The target is a hemerythrin from Burkholderiales, possibly one domain of a larger protein.

Target sequence: MPNRAAWEPDHQVGHTTIDTQHQGLLDQCNVLADLCAADDGAHWHPSFDAAFERLKALAREHFETEATLLAGDAQRLEDHRSECEEFDYLVGEIVTADNFSRLELQRFLTLWCVGHVAGSAPGWRAWLASGNAPA

The site is mostly helical. It combines acidic residues (E78, E83, E85, E86, E93, E104) with hydrophobic ones (Y89, L90, I94, F108, L111, W112) and includes a loop around N99.

The binder is a nanobody that meets this surface with all three CDR loops and part of its framework. Its residues are numbered sequentially, without an antibody numbering scheme.

Starting sequence: QVQLQESGGGLVQAGGSLRLSCAASGIIVSKATLAWYRQTPGKQRERIAIIMRRGPASYVDSVKGRFTISRDDAKNTMYLQMNSLIPEDTAVYYCNLLPHRGGGRVDFWGRGTQVTVSS

This is the structural model for those sequences.
Amino acid sequence: MPNRAAWEPDHQVGHTTIDTQHQGLLDQCNVLADLCAADDGAHWHPSFDAAFERLKALAREHFETEATLLAGDAQRLEDHRSECEEFDYLVGEIVTADNFSRLELQRFLTLWCVGHVAGSAPGWRAWLASGNAPA
Amino acid sequence: QVQLQESGGGLVQAGGSLRLSCAASGIIVSKATLAWYRQTPGKQRERIAIIMRRGPASYVDSVKGRFTISRDDAKNTMYLQMNSLIPEDTAVYYCNLLPHRGGGRVDFWGRGTQVTVSS
């Protein structure tokens, strides 16, 4: 079965661009889920690869937005870049493996994106509450 | 320097279970992206499970539902719980880390730990 992402109230950080981009990532994960067979993942719709390219483009735009906001906080920027490198590397490992599976890719993307959205939300809320660039 | 050491393999009957360990030094396991791999003679090493920096785990289809990757922050150790083993799981199992800032990935593979599943 593919993984689905739900938007939860505690995902919201109160920054219009971040919240929109986070919602867009989760929505695109669910587009990919719709394009997989419901029960076994052996079947997939021909549009999957185009939808995956769109997810990557959304992620790249989002990573750039976050990097721009963190420009004044070297430690948080470095942690952010490590997370982005994890995404890029794991996508590459999955899509180039001899045992490549679009279902595994979809499951990974959903887990990664939900983990990112939920895991980064407290830090972004603290950033907004401080009124300063994150420290 | 980063060191990872696999252990916990052995001979087990089909349907049985094993837990593999990957003890780490030189990195903090809870802040790393780590993976389990396996290799049978004559085939390329295959990634079978990933544990992401934030904690979620992802699996290839052939092991999903049977294998569980986890980590114990206090022991700086990653595990692979392998249940419902079948003869096709017979392989040498390895752990390795994925690229991270300031440390990089280990350039070579360790000895690994042999898992043999008898029918």

Every structure and binding outcome here is computed, and nothing is measured. All mutations are in the binder, and each mutant is compared with the parent sequence, meaning the best design so far.

## Mutant 1

True or false: T33I/L98V strengthens binding to the target.

Result: False; predicted binding gets much weaker. In the parent, T33 in CDR1 hydrogen-bonds to target E86, while L98 in CDR3 rests against target Y89 and L90. The mutant cannot be placed reliably, so its contacts offer no explanation.

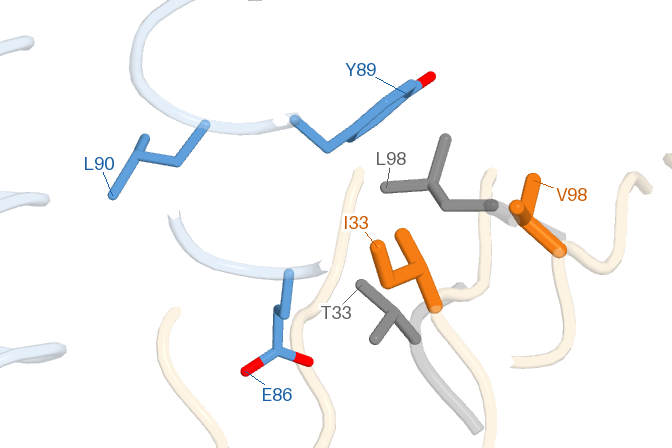
T33I/L98V near target E86, Y89 and L90, with old side chains gray, new ones orange and target residues blue. Here and below, any dashes link polar atoms that lie close in one sampled model; the text follows the consensus of the predictions, so the two can differ.

## Mutant 2

Would R54A/S58L/L98M/R105M make the binder better?

Result: Probably not; it looks far worse. R54 in CDR2 forms a salt bridge with target E83 and hydrogen-bonds to the target's G119 backbone. Alanine can do neither, a plausible cost. L58 finds hydrophobic contacts and both methionines touch target Y89, but the binder shifts position.

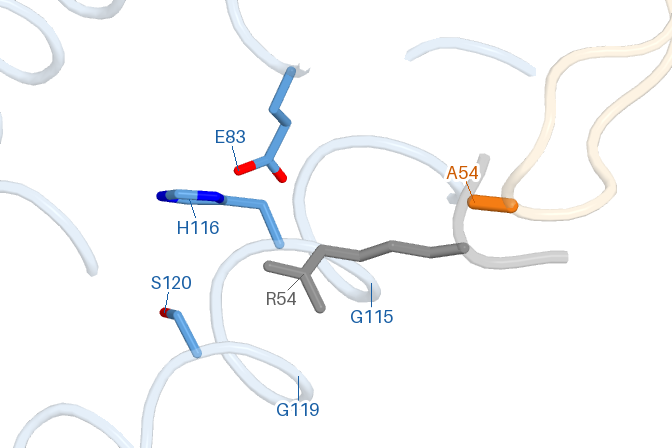
R54A near target E83, G115, H116 and G119.

## Mutant 3

What is the expected binding outcome of P56I/S58N?

Result: Probably greatly diminished binding. Both new CDR2 side chains touch target L111, and I56 also reaches target G115. Elsewhere, binder T33 loses its packing against target L90. Larger residues here may disturb how the loop sits.

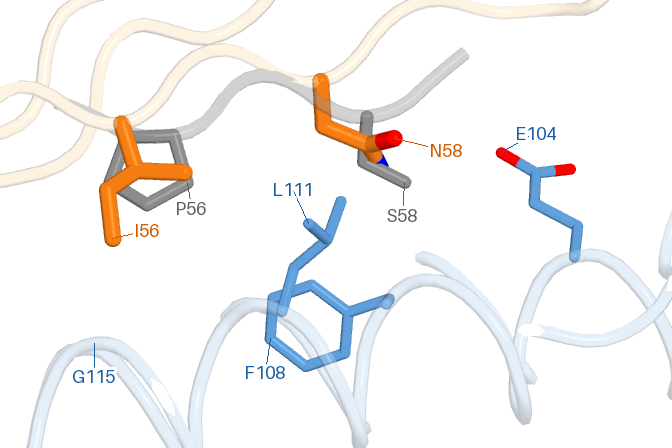
P56I/S58N near target E104, F108, L111 and G115.

## Mutant 4

Claim: the S58A/Y59D mutant and the parent sequence bind about equally. True or false?

Result: False; the mutant is predicted to bind much worse. Both CDR2 positions only graze the target in the parent, and D59 makes no lasting contact. Its negative charge may be unwelcome near target E104, though the two mutations are not separated.

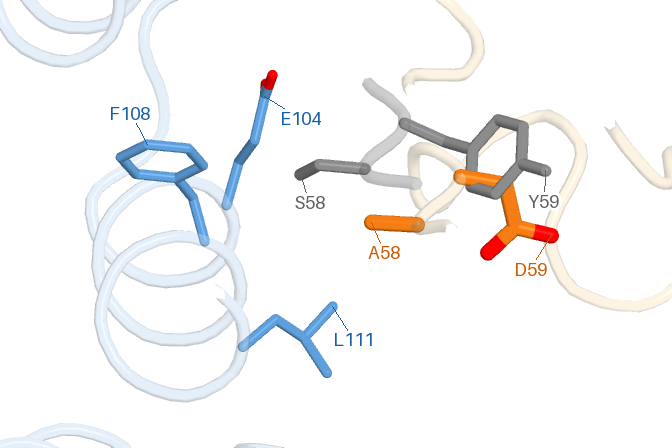
S58A/Y59D near target E104, F108 and L111.

## Mutant 5

Any binding penalty from P56D/Y59L?

Result: Yes, a large predicted penalty. D56 still lies against target L111, placing a charge on a hydrophobic surface, and L59 loses a faint contact with target E104. Nearby, binder R53 and R54 lose hydrogen bonds to target E86 and G119, suggesting that CDR2 is unsettled.

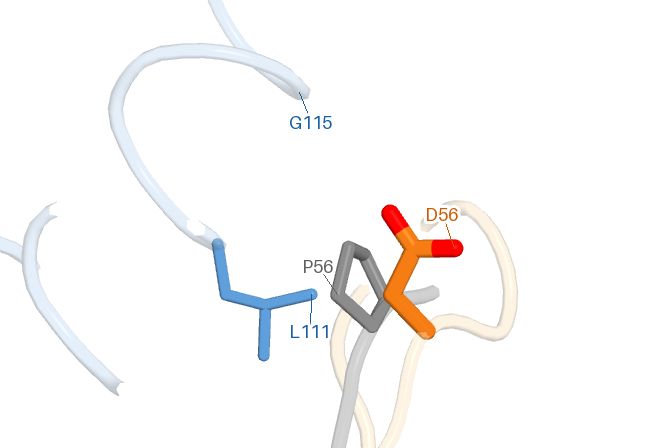
P56D near target L111 and G115.

## Mutant 6

True or false: T33V/H100F strengthens binding to the target.

Result: True, predicted binding improves. Binder H100 in CDR3 has no stable contact, whereas phenylalanine lies across target S82, E85, E86 and Y89. This new packing may outweigh the hydrogen bond to target E86 that V33 gives up. The binder also shifts, rearranging its salt bridges. This mutant becomes the parent sequence.

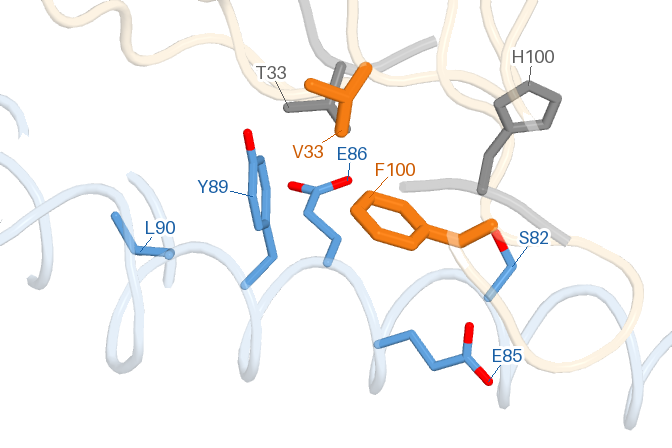
T33V/H100F near target S82, E85, E86, Y89 and L90.

## Mutant 7

Would R53T/P56A/P99R/R101K make the binder better?

Result: Probably, yes. In CDR2, T53 replaces a salt bridge to target E86 with side-chain and backbone hydrogen bonds, and A56 retains proline's packing against target F108, L111 and W112. In CDR3, R99 hydrogen-bonds to target S82, while K101 loses a salt bridge to target E78. Short CDR2 side chains may fit more snugly, but no single mutation can take the credit. All four carry forward.

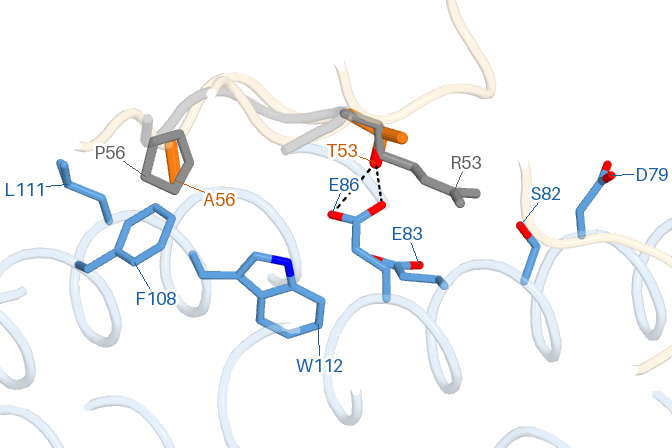
R53T/P56A near target S82, E86, F108, L111 and W112.

## Mutant 8

What is the expected binding outcome of I50L/S58R/F100I/G104L?

Result: Probably much weaker binding, despite a new salt bridge from R58 to target E104. Binder I100 covers less than the ring it replaces, losing target S82 and E86. L50 moves from target I94 to L90, and L104 finds no partner. Lost packing is a likely cause.

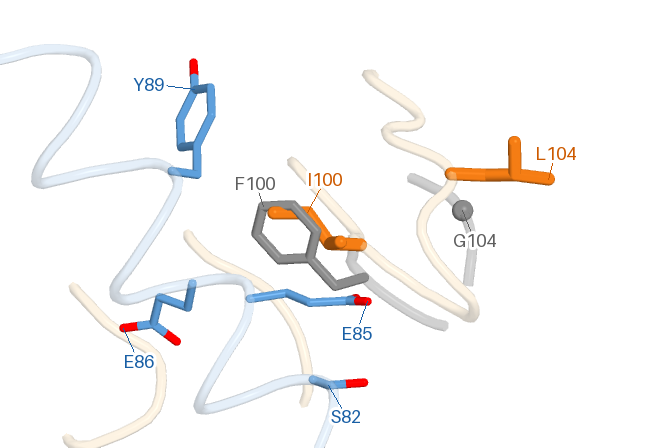
F100I/G104L near target S82, E85, E86 and Y89.

## Mutant 9

Claim: the A56K/A57W mutant and the parent sequence bind about equally. True or false?

Result: False; the mutant is modelled to bind worse. K56 keeps target L111 but exchanges the aromatic F108 and W112 for V114 and G115, while W57 hardly reaches the target. Binder I50 and M52 both lose target I94, suggesting that the added bulk displaces CDR2.

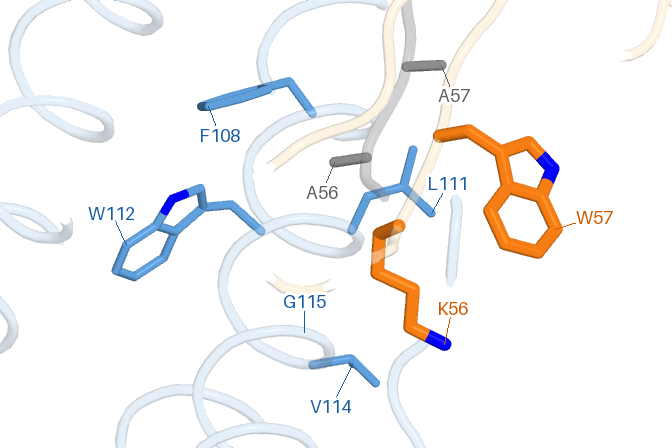
A56K/A57W near target F108, L111, W112, V114 and G115.

## Mutant 10

Any binding penalty from T53W/F100L/G102F?

Result: Yes, a heavy computed penalty. W53 reaches target D79 and E83 but lacks threonine's side-chain hydrogen bond to target E86. In CDR3, L100 and F102 lose backbone hydrogen bonds to target S82 and E78, respectively. The new hydrophobic contacts apparently cannot replace these polar ones.

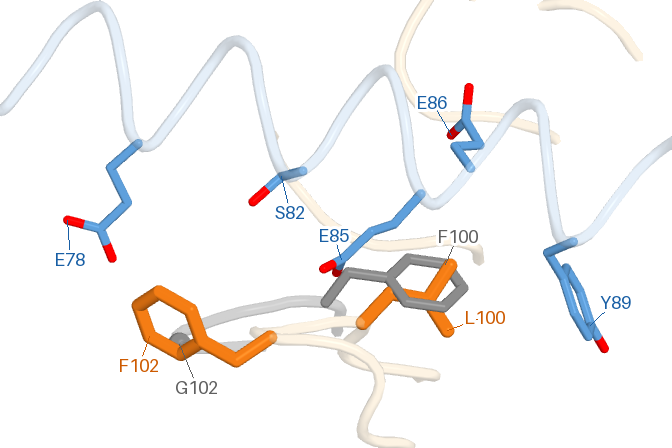
F100L/G102F near target E78, S82, E85, E86 and Y89.

## Mutant 11

True or false: V33N/T53D/R54A/A57P strengthens binding to the target.

Result: False; predicted binding falls sharply, and no dependable binding arrangement emerges. Judging from the parent, D53 would bring a negative charge beside target E86, and A54 would remove the salt bridge to target E83. Either could hurt, as could N33 or P57.

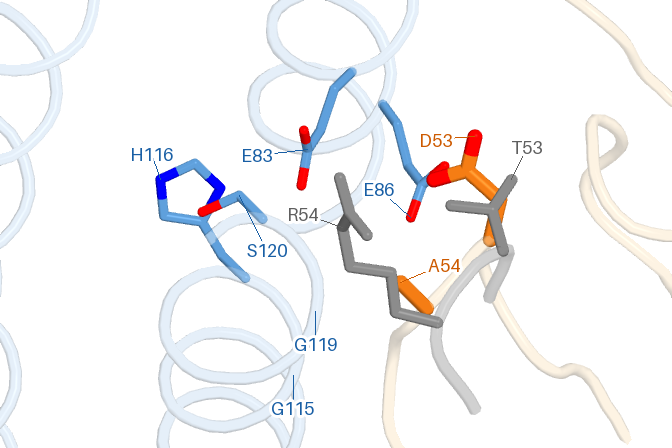
T53D/R54A laid onto the parent's pose, near target E83, E86 and G119.

## Mutant 12

Would S58A/G104E/D107E make the binder better?

Result: Probably, yes. Where S58 touches only target F108, A58 packs against target F100, E104 and F108, a largely hydrophobic patch that plausibly suits a methyl group. Framework R47 gains hydrogen bonds to target Y89 and N99. The binder's new glutamates make little or no contact, so their role is unclear. S58A also appears in the much poorer mutant 4, so its partners or background seem to matter. All three mutations join the parent sequence.

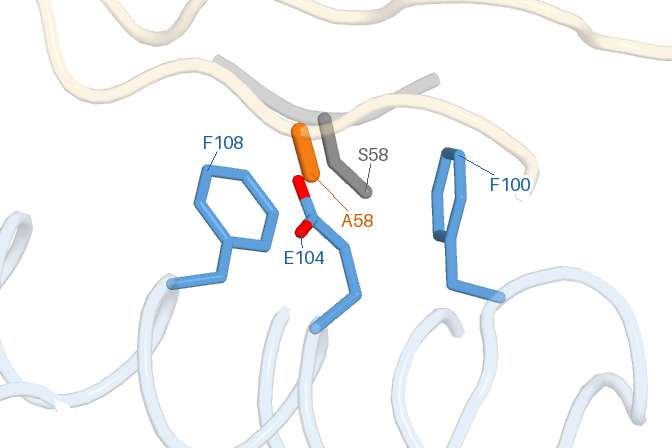
S58A near target F100, E104 and F108.

## Mutant 13

What is the expected binding outcome of A57V/Y59L/L98I?

Result: Probably unchanged binding. V57 remains at the fringe, and I98 packs against target Y89 as leucine does. Binder position 59 hydrogen-bonds to target E104 through its backbone, which leucine preserves. The parent sequence stays.

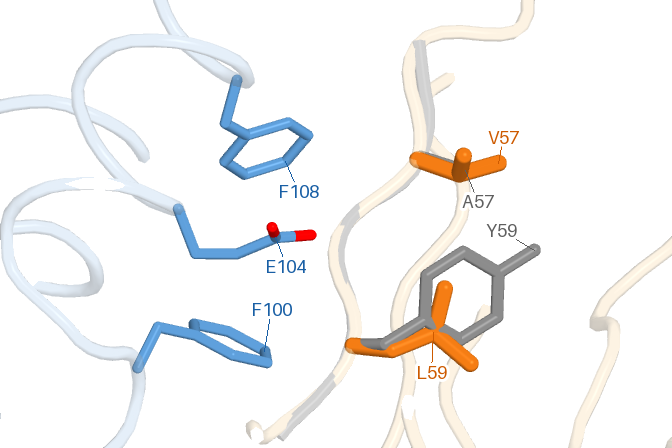
A57V/Y59L near target F100, E104 and F108.

## Mutant 14

Claim: the R54P/R105N mutant and the parent sequence bind about equally. True or false?

Result: False; the mutant is predicted to bind far worse and has no trustworthy pose. It removes two of the parent's salt bridges, from R54 to target E83 and from R105 to target E93. Proline may also distort CDR2.

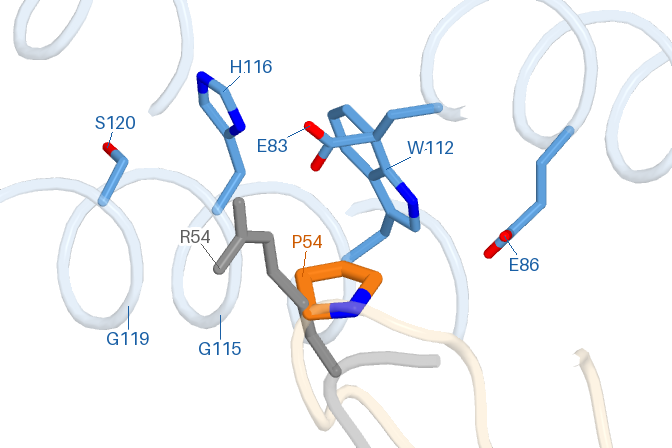
R54P near target E83, G115, G119 and S120.

## Mutant 15

Any binding penalty from A57P/Y59A/L98Q?

Result: Yes, a predicted penalty. Polar Q98 only brushes target Y89, where leucine packs against the ring. P57 and A59 lose contact, including the backbone hydrogen bond to target E104. The binder shifts and its R47 loses hydrogen bonds, so the cost may be spread across the interface.

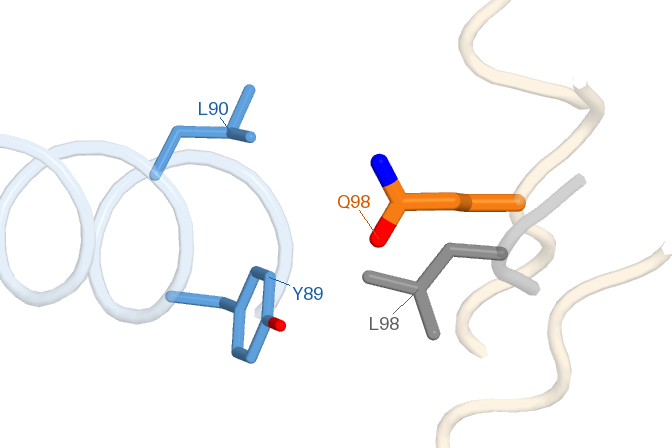
L98Q near target Y89 and L90.

## Mutant 16

True or false: L98V/R105Q strengthens binding to the target.

Result: False; predicted binding is essentially unchanged, and the parent sequence stays. Both new side chains still pack against target Y89, and the salt bridge to target E93 appears dispensable. Looking back, this casts suspicion on R54P in mutant 14 and T33I in mutant 1, though the latter has a different parent.

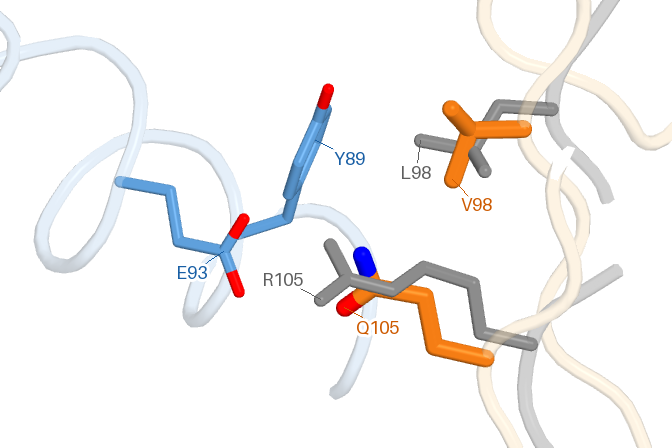
L98V/R105Q near target Y89 and E93.

## Mutant 17

Would L98Y/F100Y/R105H make the binder better?

Result: Probably not; it looks worse. Y98 keeps target Y89, but Y100 leaves target E86 and Y89 for R81 and S82. H105 also leaves target Y89, moving to E85. Extra bulk at binder positions 98 and 100 may push CDR3 out of its earlier fit.

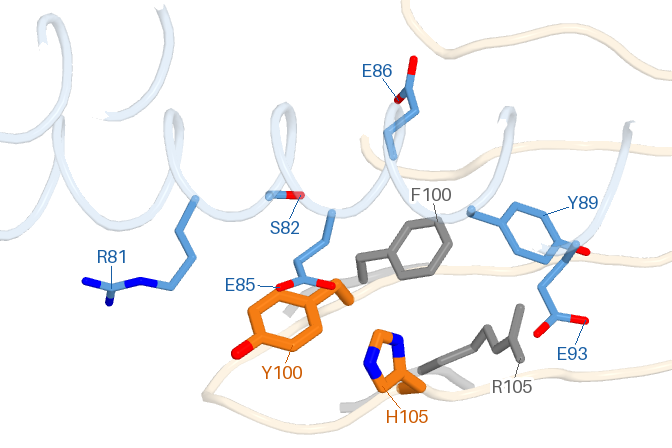
F100Y/R105H near target R81, S82, E85, E86, Y89 and E93.

## What the predictions favor

The best design is mutant 12, which combines T33V/R53T/P56A/S58A/P99R/H100F/R101K/G104E/D107E. It is predicted to bind far better than the starting design, with a confidently modelled interface.

Final sequence: QVQLQESGGGLVQAGGSLRLSCAASGIIVSKAVLAWYRQTPGKQRERIAIIMTRGAAAYVDSVKGRFTISRDDAKNTMYLQMNSLIPEDTAVYYCNLLRFKGGERVEFWGRGTQVTVSS

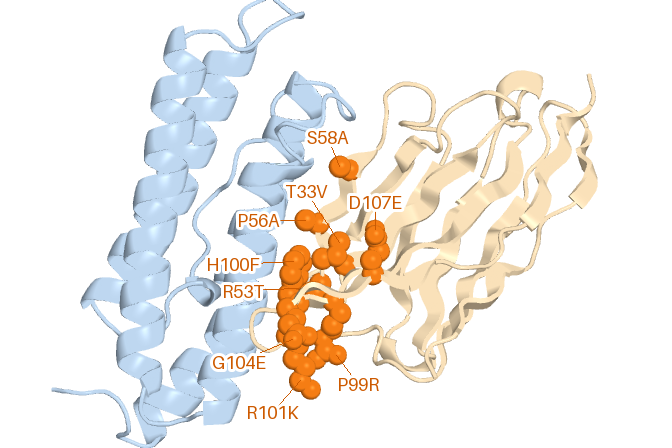
The final complex, with the target pale blue, the binder pale orange and side chains that differ from the start as orange spheres.

Because mutations arrive in groups, each preference is an inference. On the target's acidic side, the predictions favor arginine at binder position 54, pairing with target E83 and reaching the G119 backbone; every mutant lacking it fares far worse. They also favor binder T53 and V33 against target E86.

Around target Y89, they favor phenylalanine at binder position 100 and an aliphatic residue at 98, where leucine, isoleucine and valine all serve. On the hydrophobic patch of target I94, F108, L111 and W112, they favor small alanines at binder positions 56 and 58, alongside I50 and M52. Binder positions 57, 59 and 105 allow some variation.

The changes to avoid, by these predictions, are bulk or charge at binder positions 56 and 58, aspartate beside the target's glutamates, and replacing binder R54 or F100.